# Edits to a minibinder for a Bacteroidales IPExxxVDY family protein

The target is an IPExxxVDY family protein from a Bacteroidales bacterium, or possibly one domain of it.

Target sequence: MAKKISLKLGYESPFTVFSVFTSEKEYRLAWLINQQLGIELKRIADYSHYFSESQSGYFPIYRHHYKQYRMQMFLLGNKGEEGPIVNSSPVPDFLILFWNRSGLFDLKQFQKDVKKIQQVQTLVELNQKTLAKHEDFFYGLEYFLTEQKVI

Starting binder: QEEEEAERLSEKIKKLLKELQNLTEGGNFAKILEARFEKSQSNPESDARKLELFERIAERLKARQ

Modelled complex:
Amino acid sequence: MAKKISLKLGYESPFTVFSVFTSEKEYRLAWLINQQLGIELKRIADYSHYFSESQSGYFPIYRHHYKQYRMQMFLLGNKGEEGPIVNSSPVPDFLILFWNRSGLFDLKQFQKDVKKIQQVQTLVELNQKTLAKHEDFFYGLEYFLTEQKVI
Amino acid sequence: QEEEEAERLSEKIKKLLKELQNLTEGGNFAKILEARFEKSQSNPESDARKLELFERIAERLKARQ
């Protein structure tokens, strides 16, 4: 009998995640970030998010490859017709995700630069407790990105 | 040879999806991954990458137990 199959000590995610609050549309936010950071977020196929085995929604996603750091950056819409992906209070408009983030990447400078964008109201890193609540989303996102050949 | 490689990859993926269900005690993400895999077009290159992903996920889950 498996009475104590898992005492979860915490979710270890390959993602570093920020919530973004803004009234801008996804394409405008991507452009603003590209100008401010000097990068090339490009739209890829919409992320198909599964809320359950049979319920899904589509969310816009942009990608930039940091070749120097062998890491990926994504800008992902969080709000859709079937509800948000990350349902916190307040609900973020977008997520910025780094996959395989390098310790050499200056994350503090990234945050400083994005906060200079006038149209970005708030940028907040999601803590480990929040990441653990959304484990299903992060595994599903990894699968989608593998399908897209970006990771 | 090519057809045999595709069948070998498919068999490995099915075994890993079952292992993922066991490691998560039947959690939702394993069911979701299986449903997505069955709806996707079979492609040896993409299936090889999916196999690597599932192996990494399984190793992460084993390490936390």
């Amino acid at each position: 009998m498996a009475k104590k199959i898992s005492l979860k000590l915490g979710y270890e995610s390959p993602f570093t995640v920020f919530s973004v609050f803004t009234s801008e549309k996804e394409y405008r936010l991507a452009w603003l970030i590209n100008q401010q950071l000097g990068i090339e977020l490009k739209r890829i196929a919409d992320y198909s998010h599964y809320f359950s085995e049979s319920q899904s929604g589509y969310f816009p996603i942009y990608r930039h490859h940091y070749k120097q750091y062998r890491m990926q950056m994504f800008l992902l819409g969080n709000k859709g017709e079937e509800g948000p992906i990350v349902n916190s209070s307040p609900v973020p408009d977008f997520l910025i995700l780094f996959w395989n983030r390098s310790g050499l990447f200056d994350l503090k400078q990234f945050q400083k630069d994005v906060k200079k964008i006038q149209q970005v109201q708030t940028l907040v890193e999601l803590n480990q407790k929040t990441l653990a609540k959304h484990e299903d989303f992060f595994y599903g996102l990894e699968y989608f990105l593998t399908e897209q050949k970006v990771i | 040879q090519e057809e045999e490689e595709a069948e070998r990859l498919s068999e490995k993926i099915k075994k890993l999806l079952k292992e993922l269900q066991n490691l998560t005690e039947g959690g939702n993400f394993a069911k979701i991954l299986e449903a997505r895999f069955e709806k996707s077009q079979s492609n040896p290159e993409s299936d090889a990458r999916k196999l690597e992903l599932f192996e990494r996920i399984a190793e992460r889950l084993k390490a936390r137990q």

All structures and binding effects described here are computed predictions, not experimental measurements.

## The binder's second helix and adjoining loop

The first mutant changes binder phenylalanine 29 to leucine, at a position that rests against target Asp136 and Tyr139. The calculation favors the edit, and this mutant becomes the incumbent, the best design so far. Leucine keeps both contacts, while binder Ser40 gains a hydrogen bond to target Glu147 and binder Arg36 loses its salt bridge to that residue. A smaller nonpolar side chain may let the helix settle more comfortably.

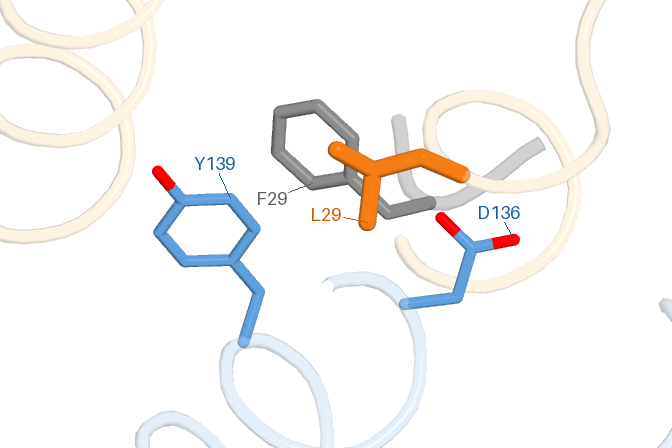
Phenylalanine 29 to leucine, with the old side chain in gray, the new one in orange, and target Asp136 and Tyr139 in blue. The close-ups each come from a single predicted structure, whose polar contacts are dashed; only those that persist from model to model count as bonds in the text.

The same site, still against target Asp136 and Tyr139, next goes from leucine 29 to asparagine. Predicted affinity decreases, so leucine stays. Asparagine reaches the same partners, but its polar amide is probably a poorer match for the tyrosine ring.

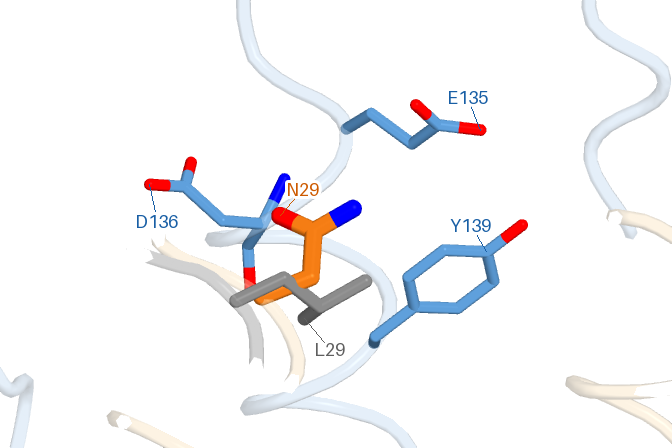
Leucine 29 to asparagine, with target Glu135, Asp136 and Tyr139.

In the binder's loop, Ser40 hydrogen-bonds to target Tyr143 and Glu147. Changing serine 40 to leucine is strongly disfavored by the calculation and is not kept. The mutant has no reliably placed binding mode, plausibly because leucine removes the bonding hydroxyl and adds bulk at a close contact.

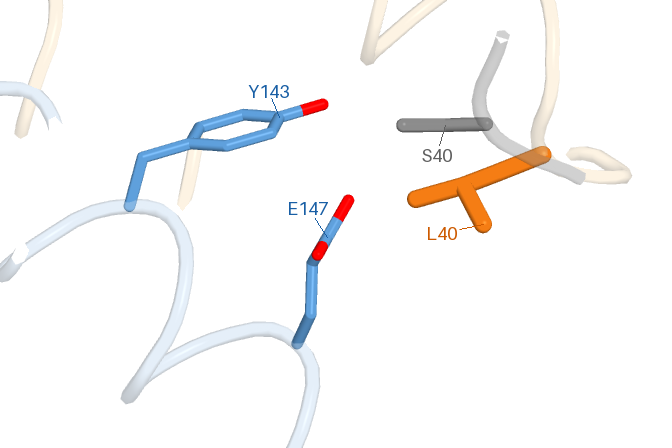
Serine 40 to leucine, with target Tyr143 and Glu147.

Binder Arg36 hydrogen-bonds to the backbone of target Ser48 and lies against target Tyr50, Gly140 and Tyr143. With arginine 36 to valine, computed binding goes down sharply, and the incumbent stands. Valine touches only the two tyrosines. Arginine's reach and hydrogen-bonding tip seem necessary to span the target's strand and helix.

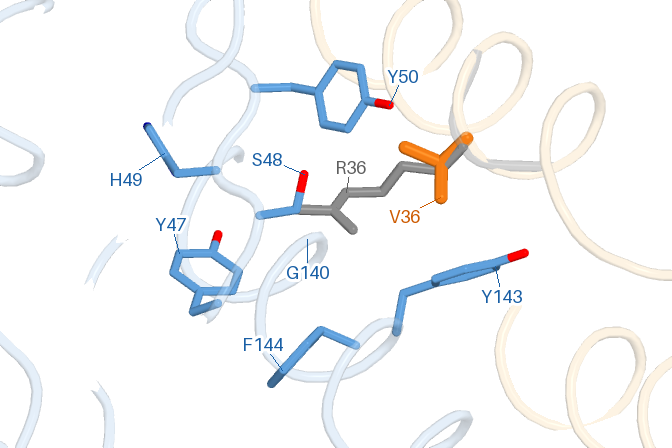
Arginine 36 to valine, with target residues including Ser48, Tyr50, Gly140 and Tyr143.

## The binder's third helix

Lysine 50 to isoleucine replaces a binder residue that contacts target Tyr143 and forms a salt bridge with target Glu147. The mutant is expected to be a stronger binder and becomes the incumbent. Isoleucine touches only Tyr143, which suggests that nonpolar cover for this ring is worth more than the lost charge pair.

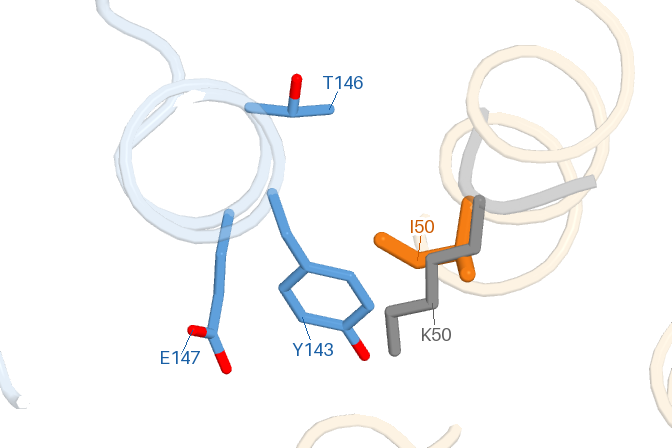
Lysine 50 to isoleucine, with target Tyr143, Thr146 and Glu147.

Binder Phe54 also leans on target Tyr143. The edit of phenylalanine 54 to tyrosine is predicted to weaken binding greatly and is dropped. The ring contact survives, but binder Ser40 loses its hydrogen bond to target Glu147. The added hydroxyl may be hard to accommodate among closely packed side chains.

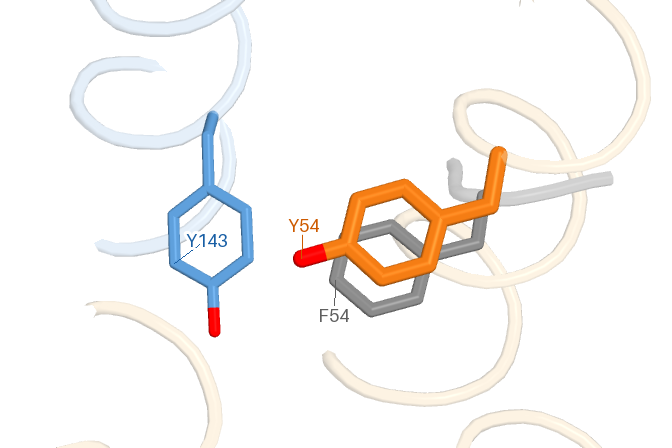
Phenylalanine 54 to tyrosine, with target Tyr143.

Another mutant at this contact with target Tyr143 changes phenylalanine 54 to methionine. Computed binding goes down, and phenylalanine is retained. Methionine still meets the ring, but binder Ser40 loses both of its hydrogen bonds to the target. Together, the two substitutions suggest a site suited to a rigid, wholly nonpolar ring.

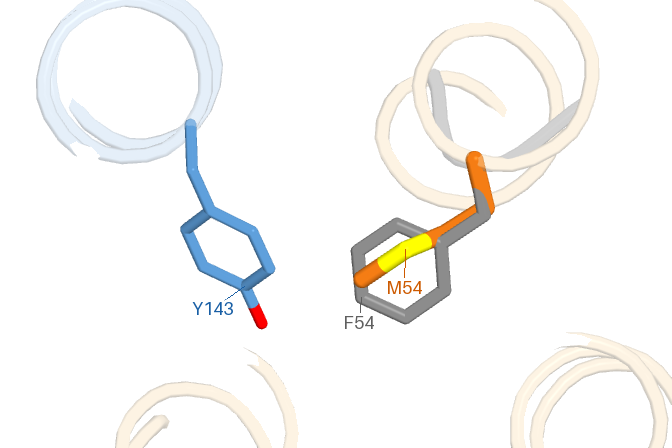
Phenylalanine 54 to methionine, with target Tyr143.

One turn further along the binder, isoleucine 57 to phenylalanine alters a contact with target Tyr139. Predicted affinity increases, making this the new incumbent. Phenylalanine covers both Tyr139 and target Glu142, and binder Leu53 now reaches target Thr146. The broader packing apparently outweighs the loss of a salt bridge between binder Arg56 and Glu142.

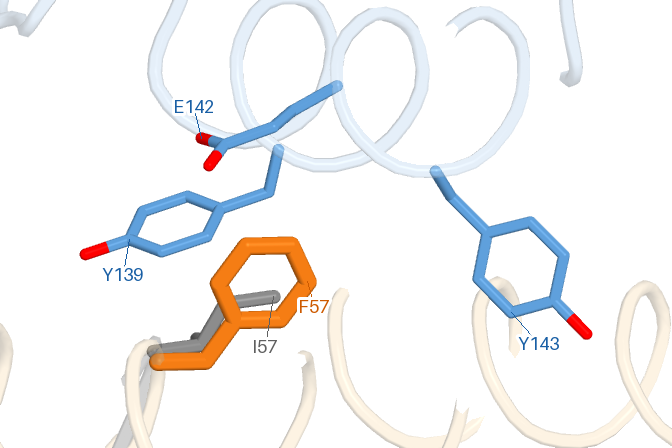
Isoleucine 57 to phenylalanine, with target Tyr139, Glu142 and Tyr143.

That ring, lying across target Tyr139 and Glu142, is then replaced in the edit of phenylalanine 57 to valine. The calculation heavily disfavors the mutant, so phenylalanine remains. Valine touches only Tyr139, and binder Arg56 takes over from binder Arg60 in pairing with Glu142. Valine is probably too small to fill the space.

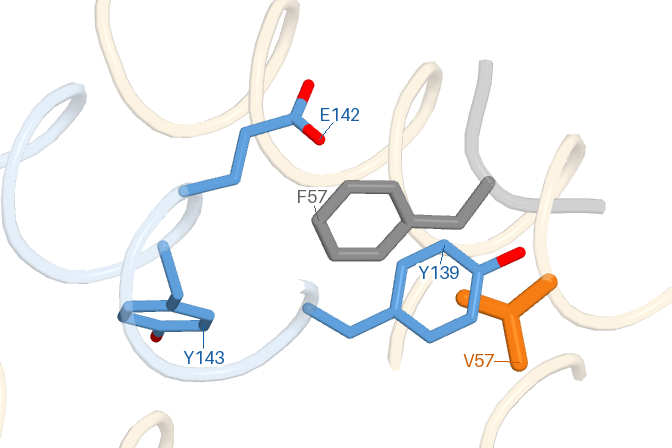
Phenylalanine 57 to valine, with target Tyr139, Glu142 and Tyr143.

## Around the edges of both helices

Binder Lys39 only grazes target Tyr50. Lysine 39 to asparagine leaves predicted affinity essentially unchanged, and the incumbent keeps its lysine. Asparagine forms a hydrogen bond to Tyr50, but such a bond may gain little where water can serve the same role.

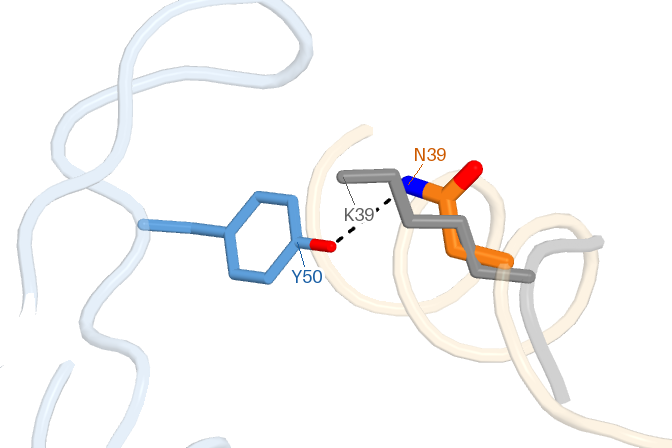
Lysine 39 to asparagine, with target Tyr50.

Arginine 56 to methionine edits a binder residue now in faint contact with target Glu142. This mutant is expected to be a much weaker binder and is set aside. Methionine finds no lasting partner, and the binder shifts, separating its Leu29, Ile32 and Ala35 from target Asp136, Ser52 and Glu53, respectively. Positive charge may help orient the binder beside this acidic helix, though the faint original contact does not explain so large an effect.

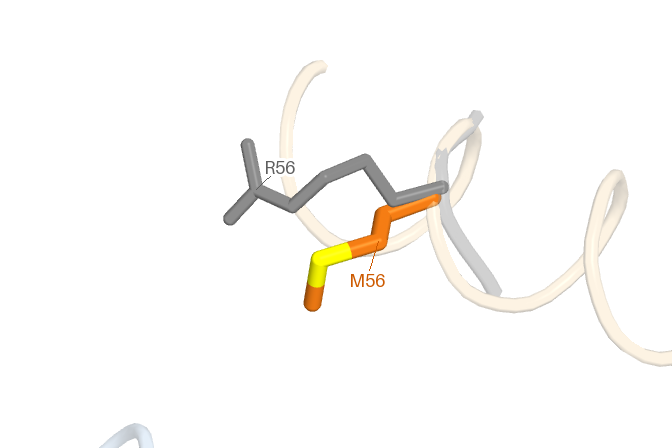
Arginine 56 to methionine, with the old binder laid onto the new pose and no target residue close enough to draw.

Back at the binder's contact with target Asp136 and Tyr139, a mutant changes leucine 29 to glutamine. Predicted affinity falls steeply, and leucine stays. Glutamine only brushes target Asp136 and Gly140, the binder moves, and its Ser40 loses both hydrogen bonds to the target. As with asparagine, a polar amide appears to be a poor substitute for nonpolar packing.

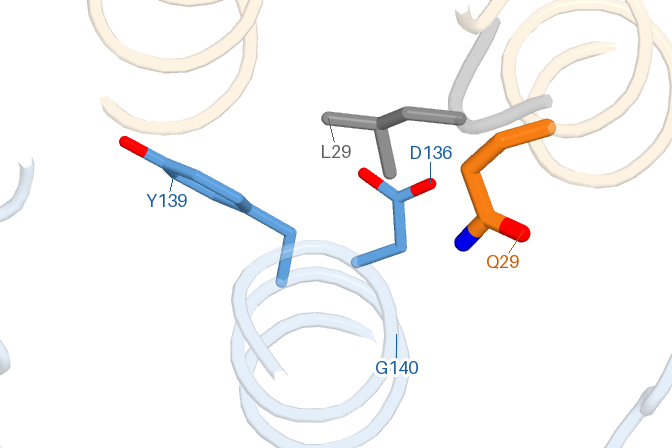
Leucine 29 to glutamine, with target Asp136, Tyr139 and Gly140.

Binder loop residue Gln41 has no persistent contact with the target. Computed binding holds about level with glutamine 41 to serine, which is not carried forward. Serine makes no lasting contact either, consistent with a position outside the interface.

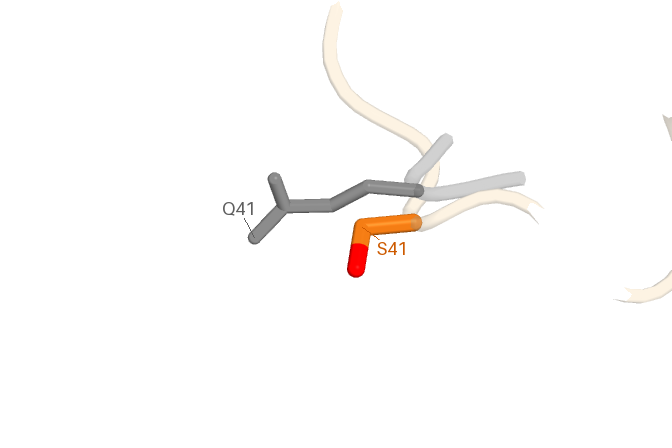
Glutamine 41 to serine, with no target residue close enough to draw.

Leucine 53 to alanine shortens a binder side chain that lies against target Glu142, Tyr143 and Thr146. The calculation shows no clear preference, and the incumbent is unchanged. Alanine retains only Thr146, but neighbors may compensate: binder Phe57 reaches Tyr143, and binder Arg56 forms a salt bridge with Glu142 and a hydrogen bond with Thr146.

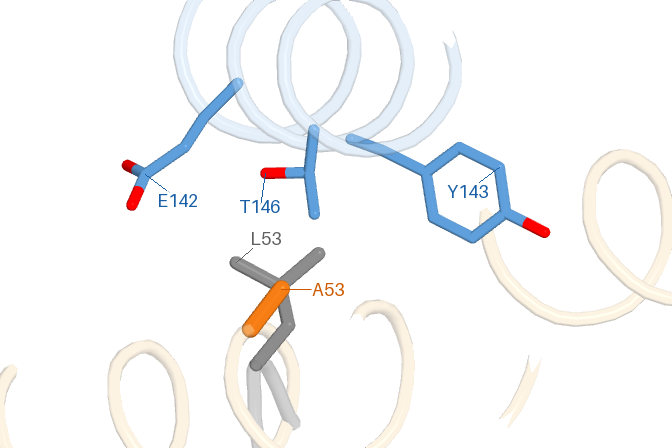
Leucine 53 to alanine, with target Glu142, Tyr143 and Thr146.

The binder's light contact with target Tyr50 is edited again, this time lysine 39 to valine. The edit is predicted to weaken binding substantially and is discarded. Valine has no stable partner, and binder Ile32 and Lys31 lose their contacts with target Tyr50, Ser52 and Glu53. Since asparagine is tolerated, the position may need polarity more than charge, although its own contacts leave the size of the loss unexplained.

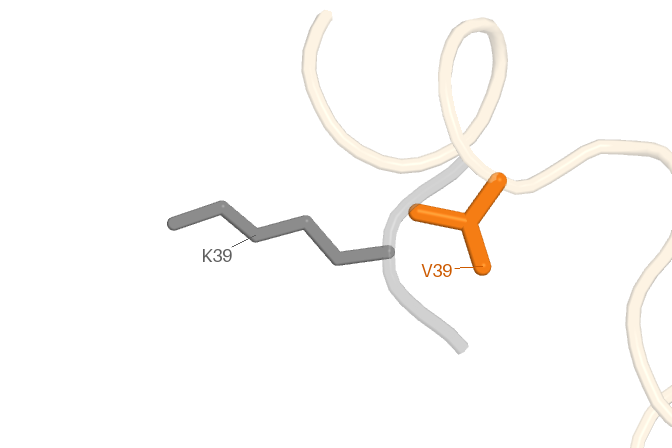
Lysine 39 to valine, with the old binder laid onto the new pose and no target residue close enough to draw.

Binder Lys31 rests against target Glu53. After the edit of lysine 31 to histidine, expected binding is much the same, and lysine is kept. Histidine preserves the contact, suggesting that either polar side chain can serve here.

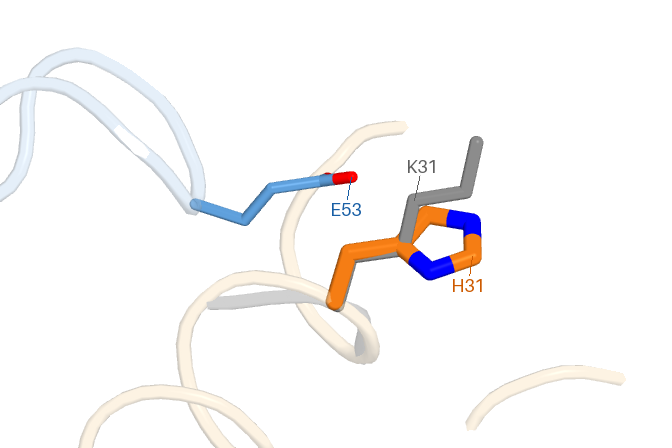
Lysine 31 to histidine, with target Glu53.

## The interface as a whole

The best design carries three edits: phenylalanine 29 to leucine, lysine 50 to isoleucine and isoleucine 57 to phenylalanine. It is predicted to bind far more strongly than the starting design, and its interface is modelled with confidence.

Final binder: QEEEEAERLSEKIKKLLKELQNLTEGGNLAKILEARFEKSQSNPESDARILELFERFAERLKARQ

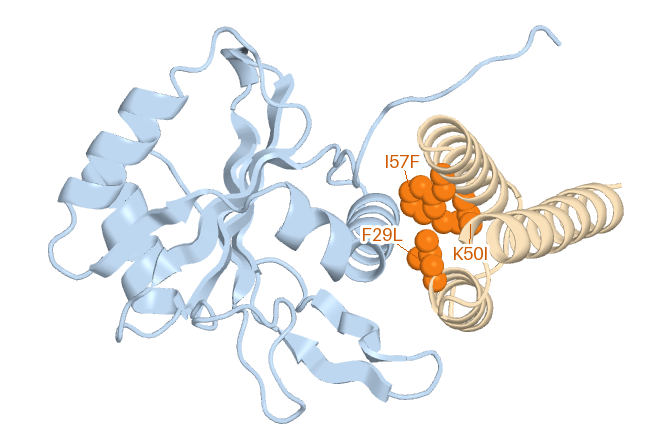
The final complex, with the target in pale blue, the binder in pale orange and the side chains that differ from the start as orange spheres.

The predictions favor nonpolar cover for target Tyr139 and Tyr143. Binder Leu29 and the large ring of Phe57 supply it at the first tyrosine, and binder Ile50 and Phe54 at the second. They also favor two polar anchors on the binder: the long Arg36, reaching the backbone of target Ser48, and the small Ser40, bonding to target Tyr143 and Glu147. Binder Ile32 and Ala35 pack around target Tyr50, and binder Arg60 and Arg64 pair with target Glu142 and Glu135, though these four positions are untested.

Binder positions 31, 41 and 53 each tolerate the substitution tried. The calculations argue against amides at binder position 29, valine at 36 or 57, leucine at 40, and tyrosine or methionine at 54. They also favor keeping a polar residue at 39 and arginine at 56, even though both barely reach the target.